The target is the bacterial ribonuclease VapC.

Target sequence: MILDTNAVSALLAGQNGSLHRILDGADQHHLPLPVIAEYQYGLLRLPRPQRLQSLFRRLEADSIVLLPDRTTADVYATVRQELKTKGQPISENDVWIAALSRQFDLEVVSQDAHFDHVPRIRRISW

Starting minibinder sequence: QKLTPKQKKLRREARRALFKAFGKIRKLRQQLDATDNGDDPELERKIDEAIQEMDVMYDEFMEEIAAN

A model of the two together, with the target as the first chain:
């Protein structure tokens, strides 16, 4: 399972219930590099980020970090073309996340329904 | 990562403990936010202590995983 930024935010806010049950059903959860970058940027904008930075560092340590590679670039281009052809564009950051989801055959844990526009990936929401 | 079955079990236990710690810290933060001054030194101390306990607990799991 891949954690989108809104799933990371929910976990670190201490929300549990449905999200914890979803993650408990998986062997491992994954953090895409774009998600890490987005969350870290959000932390830099907070007046007192130290406590959340500590929690995020532990969540990251408990995760597999997904780094884009050369294959990811080809999958990214294909996903972007498919969405353009369908007239259903999503953000560039979400295209990278979707490409990693397809490349590694990993479900995306997200409340963002825009991922439902991407062929051959699955979204799990809570 | 290339984990043995025993290492996978320890990782799962560490994850469950980590998420439980996030919940405890949330409850303490909610108590602090409910104070009139928002500046309760005892609650601030309890939050930092809970984070430290989380760090120690997780490091112990990682040491055990590395030893196996």
């Amino acid at each position: 399972m891949i954690l989108d930024t809104n799933a990371v935010s929910a976990l670190l806010a201490g929300q549990n219930g449905s999200l914890h049950r979803i993650l408990d059903g998986a062997d491992q959860h994954h953090l895409p590099l774009p998600v890490i970058a987005e969350y870290q940027y959000g932390l830099l904008r907070l007046p007192r980020p130290q406590r959340l930075q500590s929690l995020f560092r532990r969540l990251e340590a408990d995760s597999i970090v997904l780094l884009p590679d050369r294959t990811t670039a080809d999958v990214y281009a294909t996903v972007r073309q498919e969405l353009k052809t369908k007239g259903q564009p999503i953000s560039e950051n979400d295209v990278w996340i979707a490409a990693l989801s397809r490349q590694f055959d990993l479900e995306v844990v997200s409340q963002d329904a825009h991922f439902d526009h991407v062929p051959r990936i699955r979204r799990i929401s809570w | 990562q290339k984990l043995t079955p025993k290492q996978k079990k320890l990782r799962r236990e560490a994850r469950r403990a980590l998420f439980k710690a996030f919940g405890k810290i949330r409850k303490l933060r909610q108590q602090l936010d409910a104070t009139d001054n928002g500046d309760d030194p005892e609650l601030e101390r309890k939050i930092d202590e809970a984070i430290q306990e989380m760090d120690v607990m997780y490091d112990e799991f990682m040491e055990e995983i590395a030893a196996n």

Nothing here has been measured in a lab: every structure and every effect on binding is a computed prediction.

If p.Arg16Gln/p.Ile47Leu/p.Asp59Asn is introduced into the binder, what happens to binding?

Predicted binding decreases sharply. In the starting design, binder Arg16, on the first helix, forms a salt bridge with target Asp24. On the second helix, Asp59 pairs with target Arg58 and Ile47 rests against target Arg51. Neutral amides cannot form salt bridges, which may explain the loss, but the variant cannot be placed reliably on the target. The starting design remains the parent, the best design so far and the basis for further substitutions.

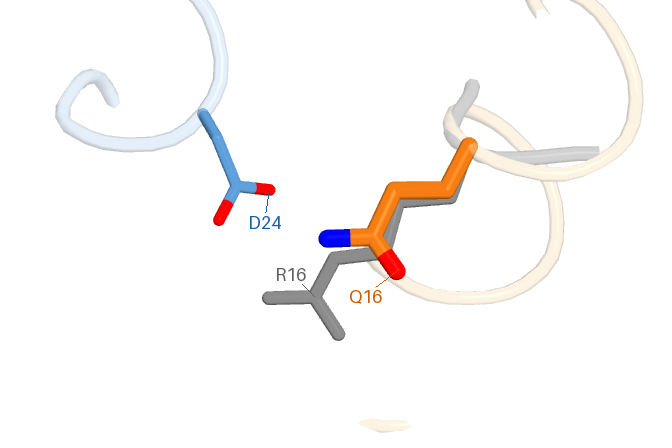
The p.Arg16Gln substitution is laid onto the parent's pose, with the old side chain gray, the new one orange and target Asp24 blue. Here and below, any dashes link polar atoms that lie close in one sampled model; the description keeps to bonds found in a majority of the models.

Does p.Leu3Ile/p.Glu44Ala/p.Asp48Glu raise, lower or preserve binding to the target?

It lowers predicted binding greatly. Binder Leu3 lies in a loop with no lasting contact, while Glu44 and Asp48, on the second helix, both form salt bridges with target Arg51. Alanine removes one charge and glutamate lengthens the reach of the other. Either could upset the pairing, though the variant's own contacts are uncertain.

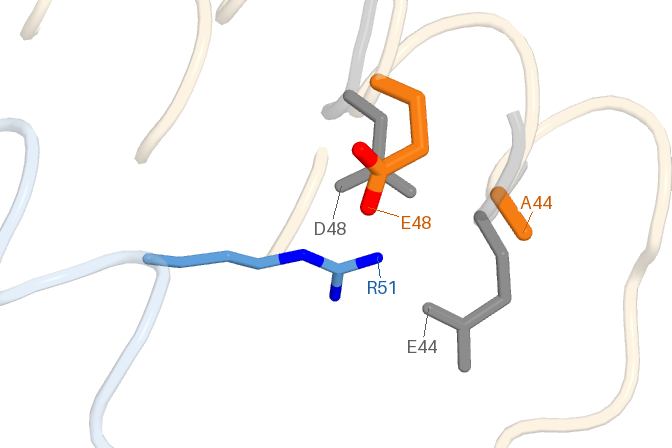
Target Arg51 is shown with p.Glu44Ala/p.Asp48Glu, laid onto the parent's pose.

What's the likely effect of p.Arg11Val/p.Arg26Gln/p.Asp59Trp?

Likely a large loss in predicted binding, with no dependable pose. On the parent's first helix, Arg11 only grazes target Asp62, while Arg26 lies against target Ala13 and Gly14 and hydrogen-bonds to the Ala13 backbone. Tryptophan at binder position 59 also replaces an acidic partner of target Arg58 with a bulky neutral ring. The effects of the three substitutions cannot be separated.

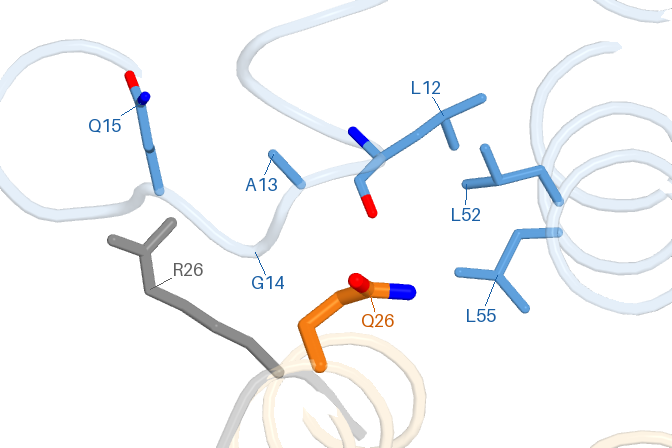
Here p.Arg26Gln is laid onto the parent's pose beside target Leu12 to Gln15, Leu52 and Leu55.

With p.Leu18Asp/p.Glu44Arg in place, what happens to binding?

Predicted binding falls steeply, and the binder's placement becomes uncertain. Leu18, on the parent's first helix, sits against target Arg58 and Asp62, so aspartate would remove nonpolar surface and bring two acids together. Arginine at binder position 44 would face target Arg51, turning a salt bridge into a meeting of like charges. Repulsion at either site is a plausible cause.

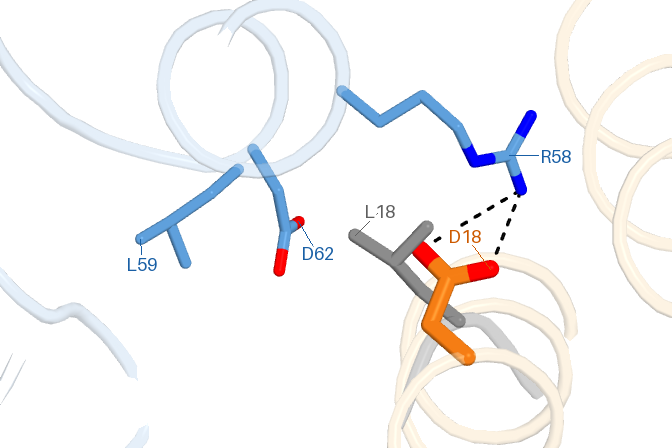
The p.Leu18Asp substitution appears with target Arg58, Leu59 and Asp62.

Does p.Arg12Lys/p.Gly23Asp/p.Glu44Asp raise, lower or preserve binding?

It raises predicted binding, and this variant becomes the parent. On the first helix, binder Gly23 only brushes target Gly14, whereas Asp23 hydrogen-bonds to target His20. Lys12 keeps arginine's hydrogen bond to the target Asp24 backbone but gives up the bond to Ala26 and the salt bridge with Asp27. The shorter Asp44 retains both the salt bridge and the bond from its own backbone to target Arg51.

Elsewhere, binder Arg26 shifts its hydrogen bond from the backbone of target Ala13 to that of Gly14, and binder Arg29 settles against target Leu52. The new polar contact at position 23 may help, but no substitution is tested alone.

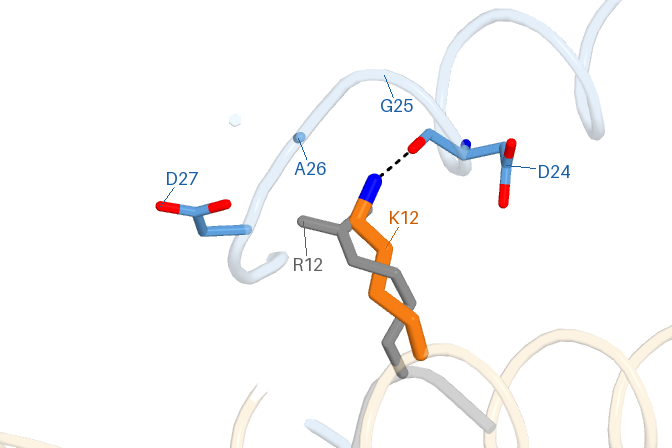
Target Asp24, Gly25, Ala26 and Asp27 are drawn beside p.Arg12Lys.

What's the likely effect of p.Asp33Lys/p.Asp55Tyr?

A large loss in binding is predicted, and no reliable pose emerges. Binder Asp33, on the first helix, has no stable partner on the target, but Asp55, on the second, lies against target Arg58 and forms a salt bridge with it. Tyrosine lacks that charge and needs more room, making it the likelier cause.

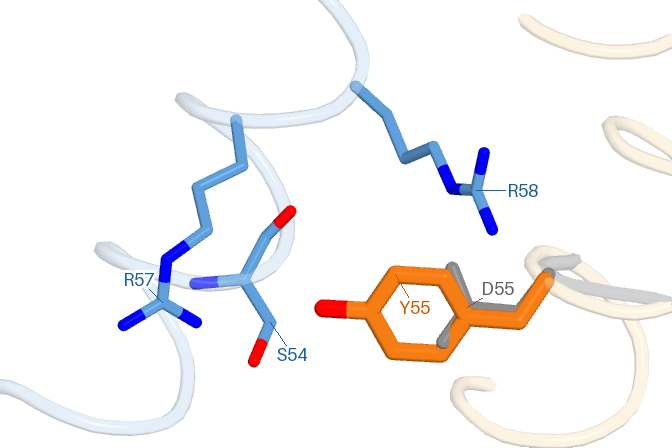
Here p.Asp55Tyr is laid onto the parent's pose near target Ser54, Arg57 and Arg58.

If the parent receives p.Arg26Leu/p.Asp55Tyr, what happens to binding?

Predicted binding decreases greatly, leaving the pose unresolved. Binder Arg26 hydrogen-bonds to target Gln15 and the Gly14 backbone, which a leucine side chain cannot do. However, Tyr55 again removes a salt bridge with target Arg58, so the result says little about leucine itself.

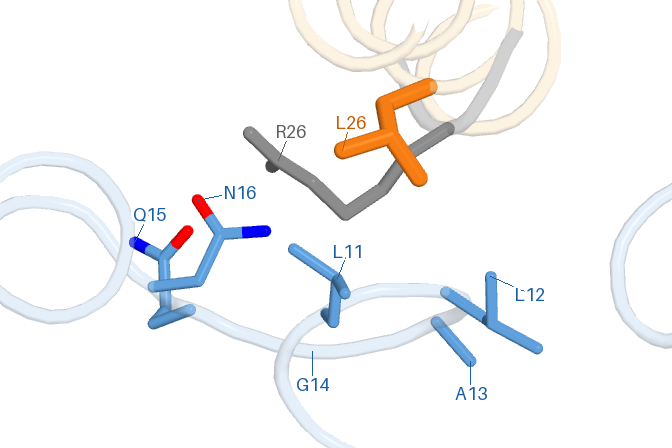
Target residues Leu11 to Asn16 are shown with p.Arg26Leu, laid onto the parent's pose.

Does p.Phe19Gly/p.Asp23Tyr raise, lower or preserve binding?

It lowers predicted binding severely. Phe19, on the binder's first helix, nestles against target Leu11, His20 and Leu23. Glycine removes the ring and tends to loosen helices, while Tyr23 replaces the binder aspartate that bonds to target His20. Both changes could weaken the same patch, although the variant's pose is too uncertain to show how.

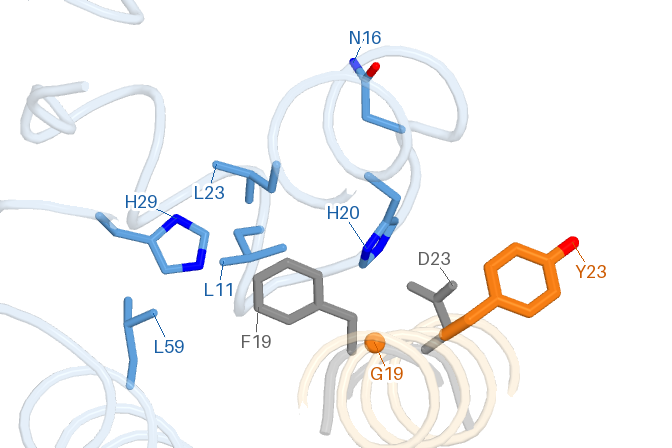
The p.Phe19Gly/p.Asp23Tyr pair appears with target Leu11, Asn16, His20, Leu23, His29 and Leu59.

What's the likely effect of p.Arg11Leu/p.Leu18His?

Likely a large loss in modelled binding, with no trustworthy placement. Binder Arg11 scarcely reaches target Asp62, whereas Leu18 fits against both Arg58 and Asp62 of the target. Histidine, like the earlier aspartate, is more polar than leucine and differently shaped. This suggests that position 18 prefers an aliphatic side chain, though neither replacement comes alone.

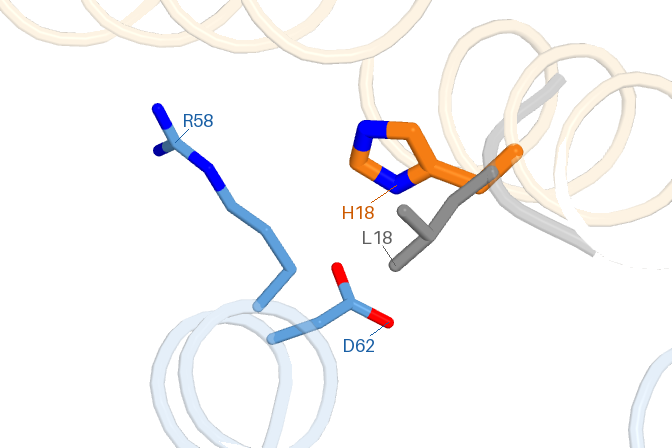
Here p.Leu18His is laid onto the parent's pose beside target Arg58 and Asp62.

When p.Phe19Ala/p.Arg29Glu is introduced, what happens to binding?

Predicted binding drops sharply. Binder Ala19 still touches target His20 but no longer reaches Leu11 or Leu23. Farther along the first helix, Glu29 loses arginine's contact with target Leu52 and only skims Arg51. Some hydrogen bonds rearrange, and binder Lys8 gains a salt bridge with target Asp27, but this apparently cannot make up for the lost nonpolar packing.

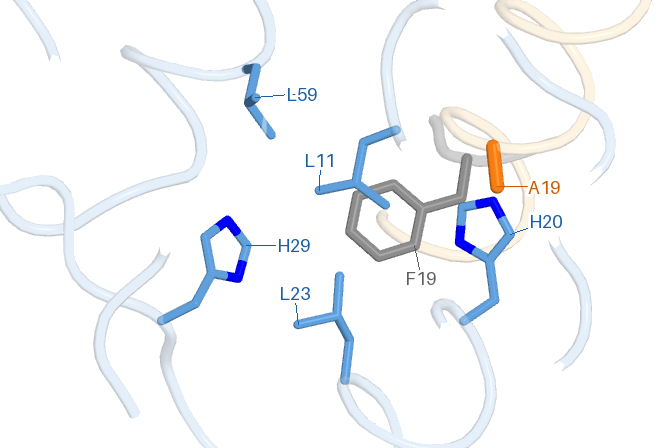
Target Leu11, His20, Leu23, His29 and Leu59 are drawn around p.Phe19Ala.

Does p.Arg15Gln/p.Asp23Leu raise, lower or preserve binding?

It lowers predicted binding by a wide margin, and the pose becomes unreliable. Binder Arg15, on the first helix, hydrogen-bonds to target His29 and the backbones of Ala26 and Asp27, and forms a salt bridge with Asp62. Shorter, neutral glutamine probably cannot sustain that network. Binder Leu23 also cannot make aspartate's hydrogen bond to target His20, so either substitution may contribute.

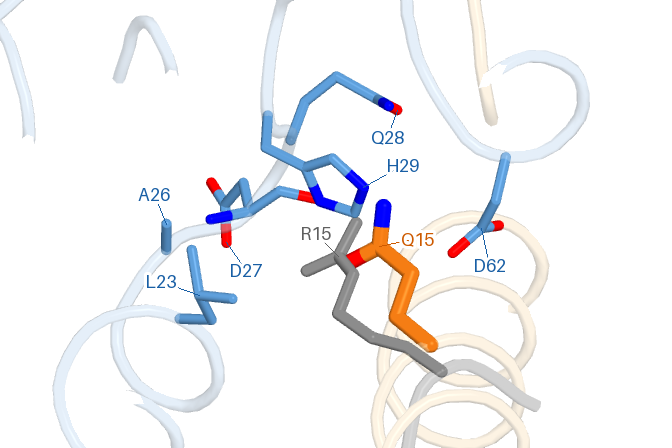
The p.Arg15Gln substitution appears with target Leu23, Ala26 to His29, and Asp62.

What's the likely effect of p.Phe19Met/p.Asp59Tyr?

A large loss in binding is expected, with no clear pose. Methionine keeps binder position 19 nonpolar, but its flexible chain may cover target Leu11, His20 and Leu23 less well than a flat ring. Since Tyr59 also removes a salt bridge with target Arg58, methionine's own effect is unknown.

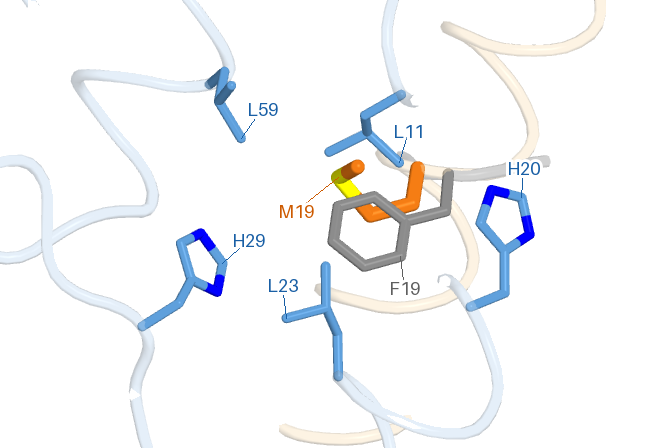
Here p.Phe19Met is laid onto the parent's pose among target Leu11, His20, Leu23, His29 and Leu59.

If the parent receives p.Lys2Asn/p.Arg26Ser, what happens to binding?

Predicted binding increases, and this variant is the new parent. Binder position 2 lies in a loop and makes no lasting contact as either residue. Ser26 gives up arginine's packing against target Ala13 and Gly14, keeps a hydrogen bond to Gln15, and bonds to the backbone of Ala13 instead of Gly14.

Binder Asp23 now rests on target Gly14 and bonds to the Gln15 backbone, while binder Arg15 adds a bond to the target Leu23 backbone. A small polar side chain may let the helix sit more snugly against this target loop, though a contribution from Asn2 cannot be excluded.

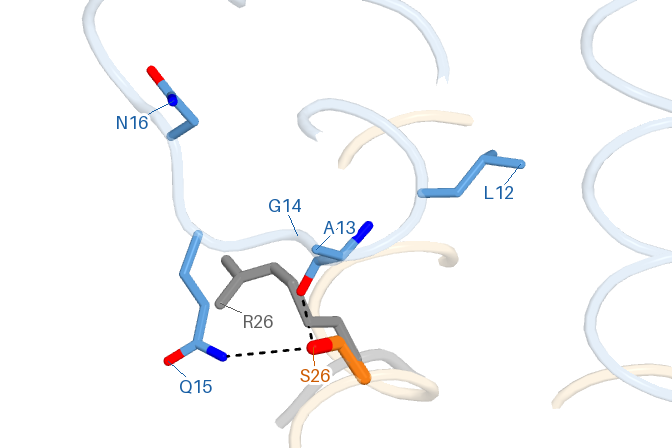
Target residues Leu12 to Asn16 are drawn beside p.Arg26Ser.

Does p.Gln1Asn/p.Asp55Tyr/p.Met62Lys raise, lower or preserve binding?

It lowers predicted binding greatly, and the binder adopts a different pose. Where binder Asp55 pairs with target Arg58, Tyr55 lies against target Leu67 and Pro68 and bonds to the Pro68 backbone. The binder's first residue trades a faint contact with target Gln28 for a bond from its backbone to Gln50. On the second helix, Met62 has no regular partner, and Lys62 just reaches target Glu60. These new contacts apparently do not replace the original interface.

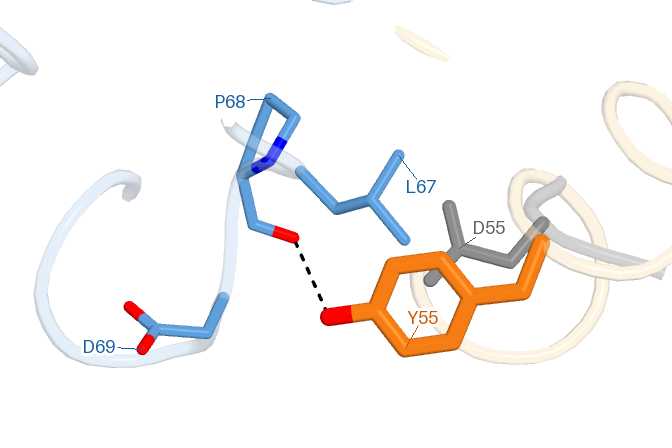
Target Leu67, Pro68 and Asp69 appear with p.Asp55Tyr, the parent being laid onto the variant's pose.

What's the likely effect of p.Asp55Tyr/p.Met62Lys?

Likely a large loss in computed binding. The pose changes again, with binder Tyr55 against target Leu67 and Pro68 instead of Arg58, and Lys62 grazing target Glu60. The loss therefore does not require the substitution at position 1.

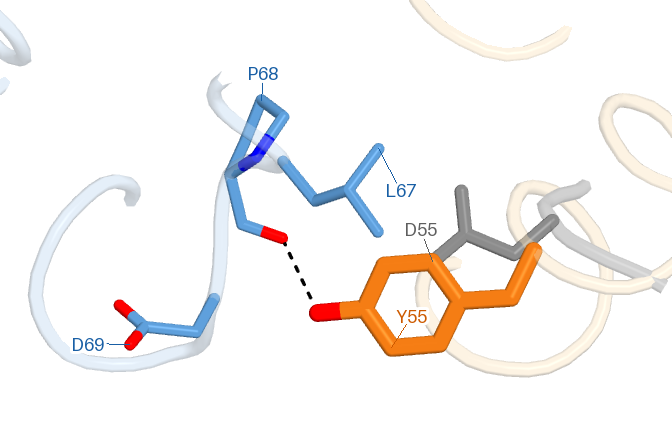
With the parent laid onto this variant's pose, p.Asp55Tyr is shown beside target Leu67, Pro68 and Asp69.

With p.Gln1Asn/p.Met62Lys in place, what happens to binding?

Predicted binding stays about the same, and the parent is kept. Binder Asn1 loses the faint contact with target Gln28, Lys62 brushes target Ala61, and Arg11 gains a salt bridge with target Asp27 and a contact with Gln28. Adding p.Asp55Tyr to this pair gives the much poorer triple variant above, which singles out tyrosine as the damaging substitution there.

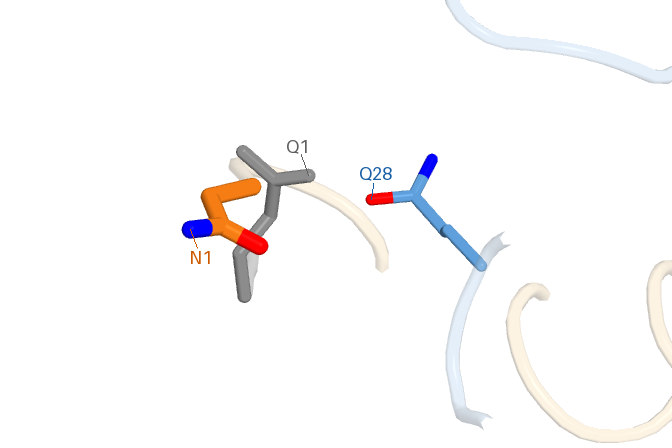
The p.Gln1Asn substitution appears with target Gln28.

Does p.Phe22Gly/p.Asp59Glu raise, lower or preserve binding?

It lowers predicted binding. Phe22, on the binder's first helix, sits among target Leu11, Leu12, Leu55 and Leu59, whereas Gly22 makes only glancing contacts. Glu59 keeps the salt bridge with target Arg58, so the missing ring is the likelier cause. Binder Lys12 and Arg15 also lose hydrogen bonds to the target backbone, although Arg11 gains one.

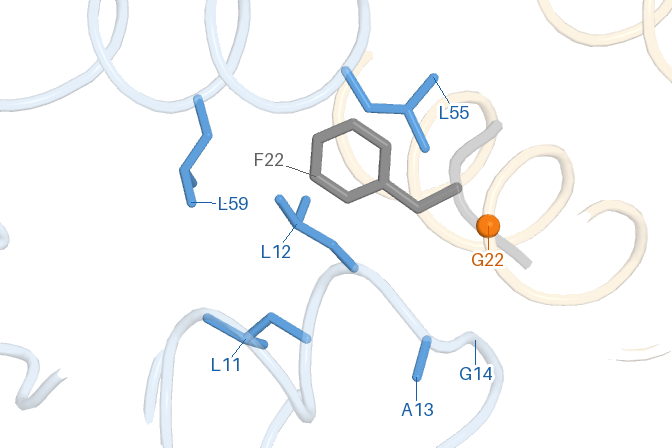
Target Leu11 to Gly14, Leu55 and Leu59 are drawn around p.Phe22Gly.

What's the likely effect of p.Arg29Met/p.Asp55Tyr/p.Met62Lys?

A large loss in binding is predicted, again with a changed pose. Binder Met29 meets target Ala73 and Tyr76 in place of arginine's partner Leu52. Tyr55 contacts target Pro68 instead of Arg58, and Lys62 finds no stable partner. Every variant carrying Tyr55 fares badly, so methionine cannot be judged from this one.

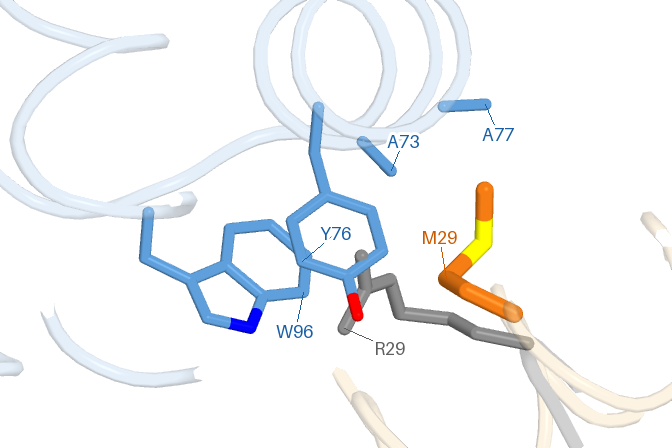
With the parent laid onto the variant's pose, p.Arg29Met appears beside target Ala73, Tyr76, Ala77 and Trp96.

The best design overall carries p.Lys2Asn/p.Arg12Lys/p.Gly23Asp/p.Arg26Ser/p.Glu44Asp. It is predicted to bind far better than the starting design, and its interface is modelled with confidence.

Final sequence: QNLTPKQKKLRKEARRALFKAFDKISKLRQQLDATDNGDDPELDRKIDEAIQEMDVMYDEFMEEIAAN

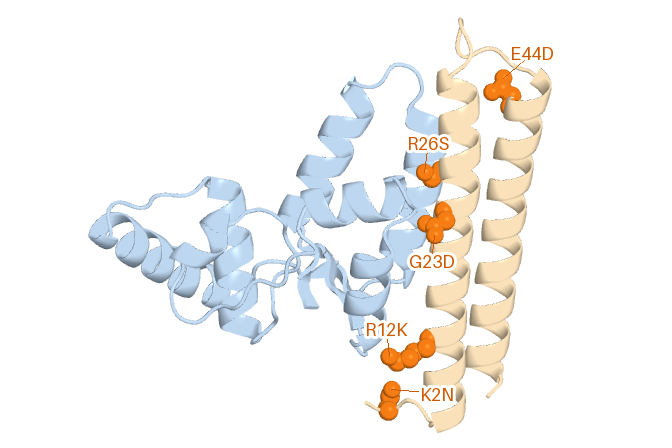
The whole final complex shows the target in pale blue and the binder in pale orange, with side chains that differ from the start as orange spheres.

Against VapC, the predictions favor a nonpolar center bordered by matched charges. Binder Phe19 and Phe22 cover the target's leucine-rich patch, Ile25, Ile51 and Met54 gather around target Leu55, and Leu18 lies against target Arg58 and Asp62. On the second helix, acids suit the target's arginines: binder Asp44 pairs with Arg48 and Arg51, Asp48 with Arg51, and Asp55 and Asp59 with Arg58.

On the first helix, the predictions favor basic Lys12, Arg15 and Arg16, which together engage target Asp24, Asp62 and the backbone from Leu23 to Asp27. Short polar side chains, Asp23 and Ser26, suit the target's Ala13 to Gln15 stretch, though each arrives alongside other substitutions.

The clearest thing to avoid is tyrosine in place of binder Asp55. With less certainty, because the substitutions come in groups, the predictions also disfavor removing either phenylalanine ring, making position 18 polar, neutralizing Arg15 or Arg16, and giving up the negative charge at position 44 or 59.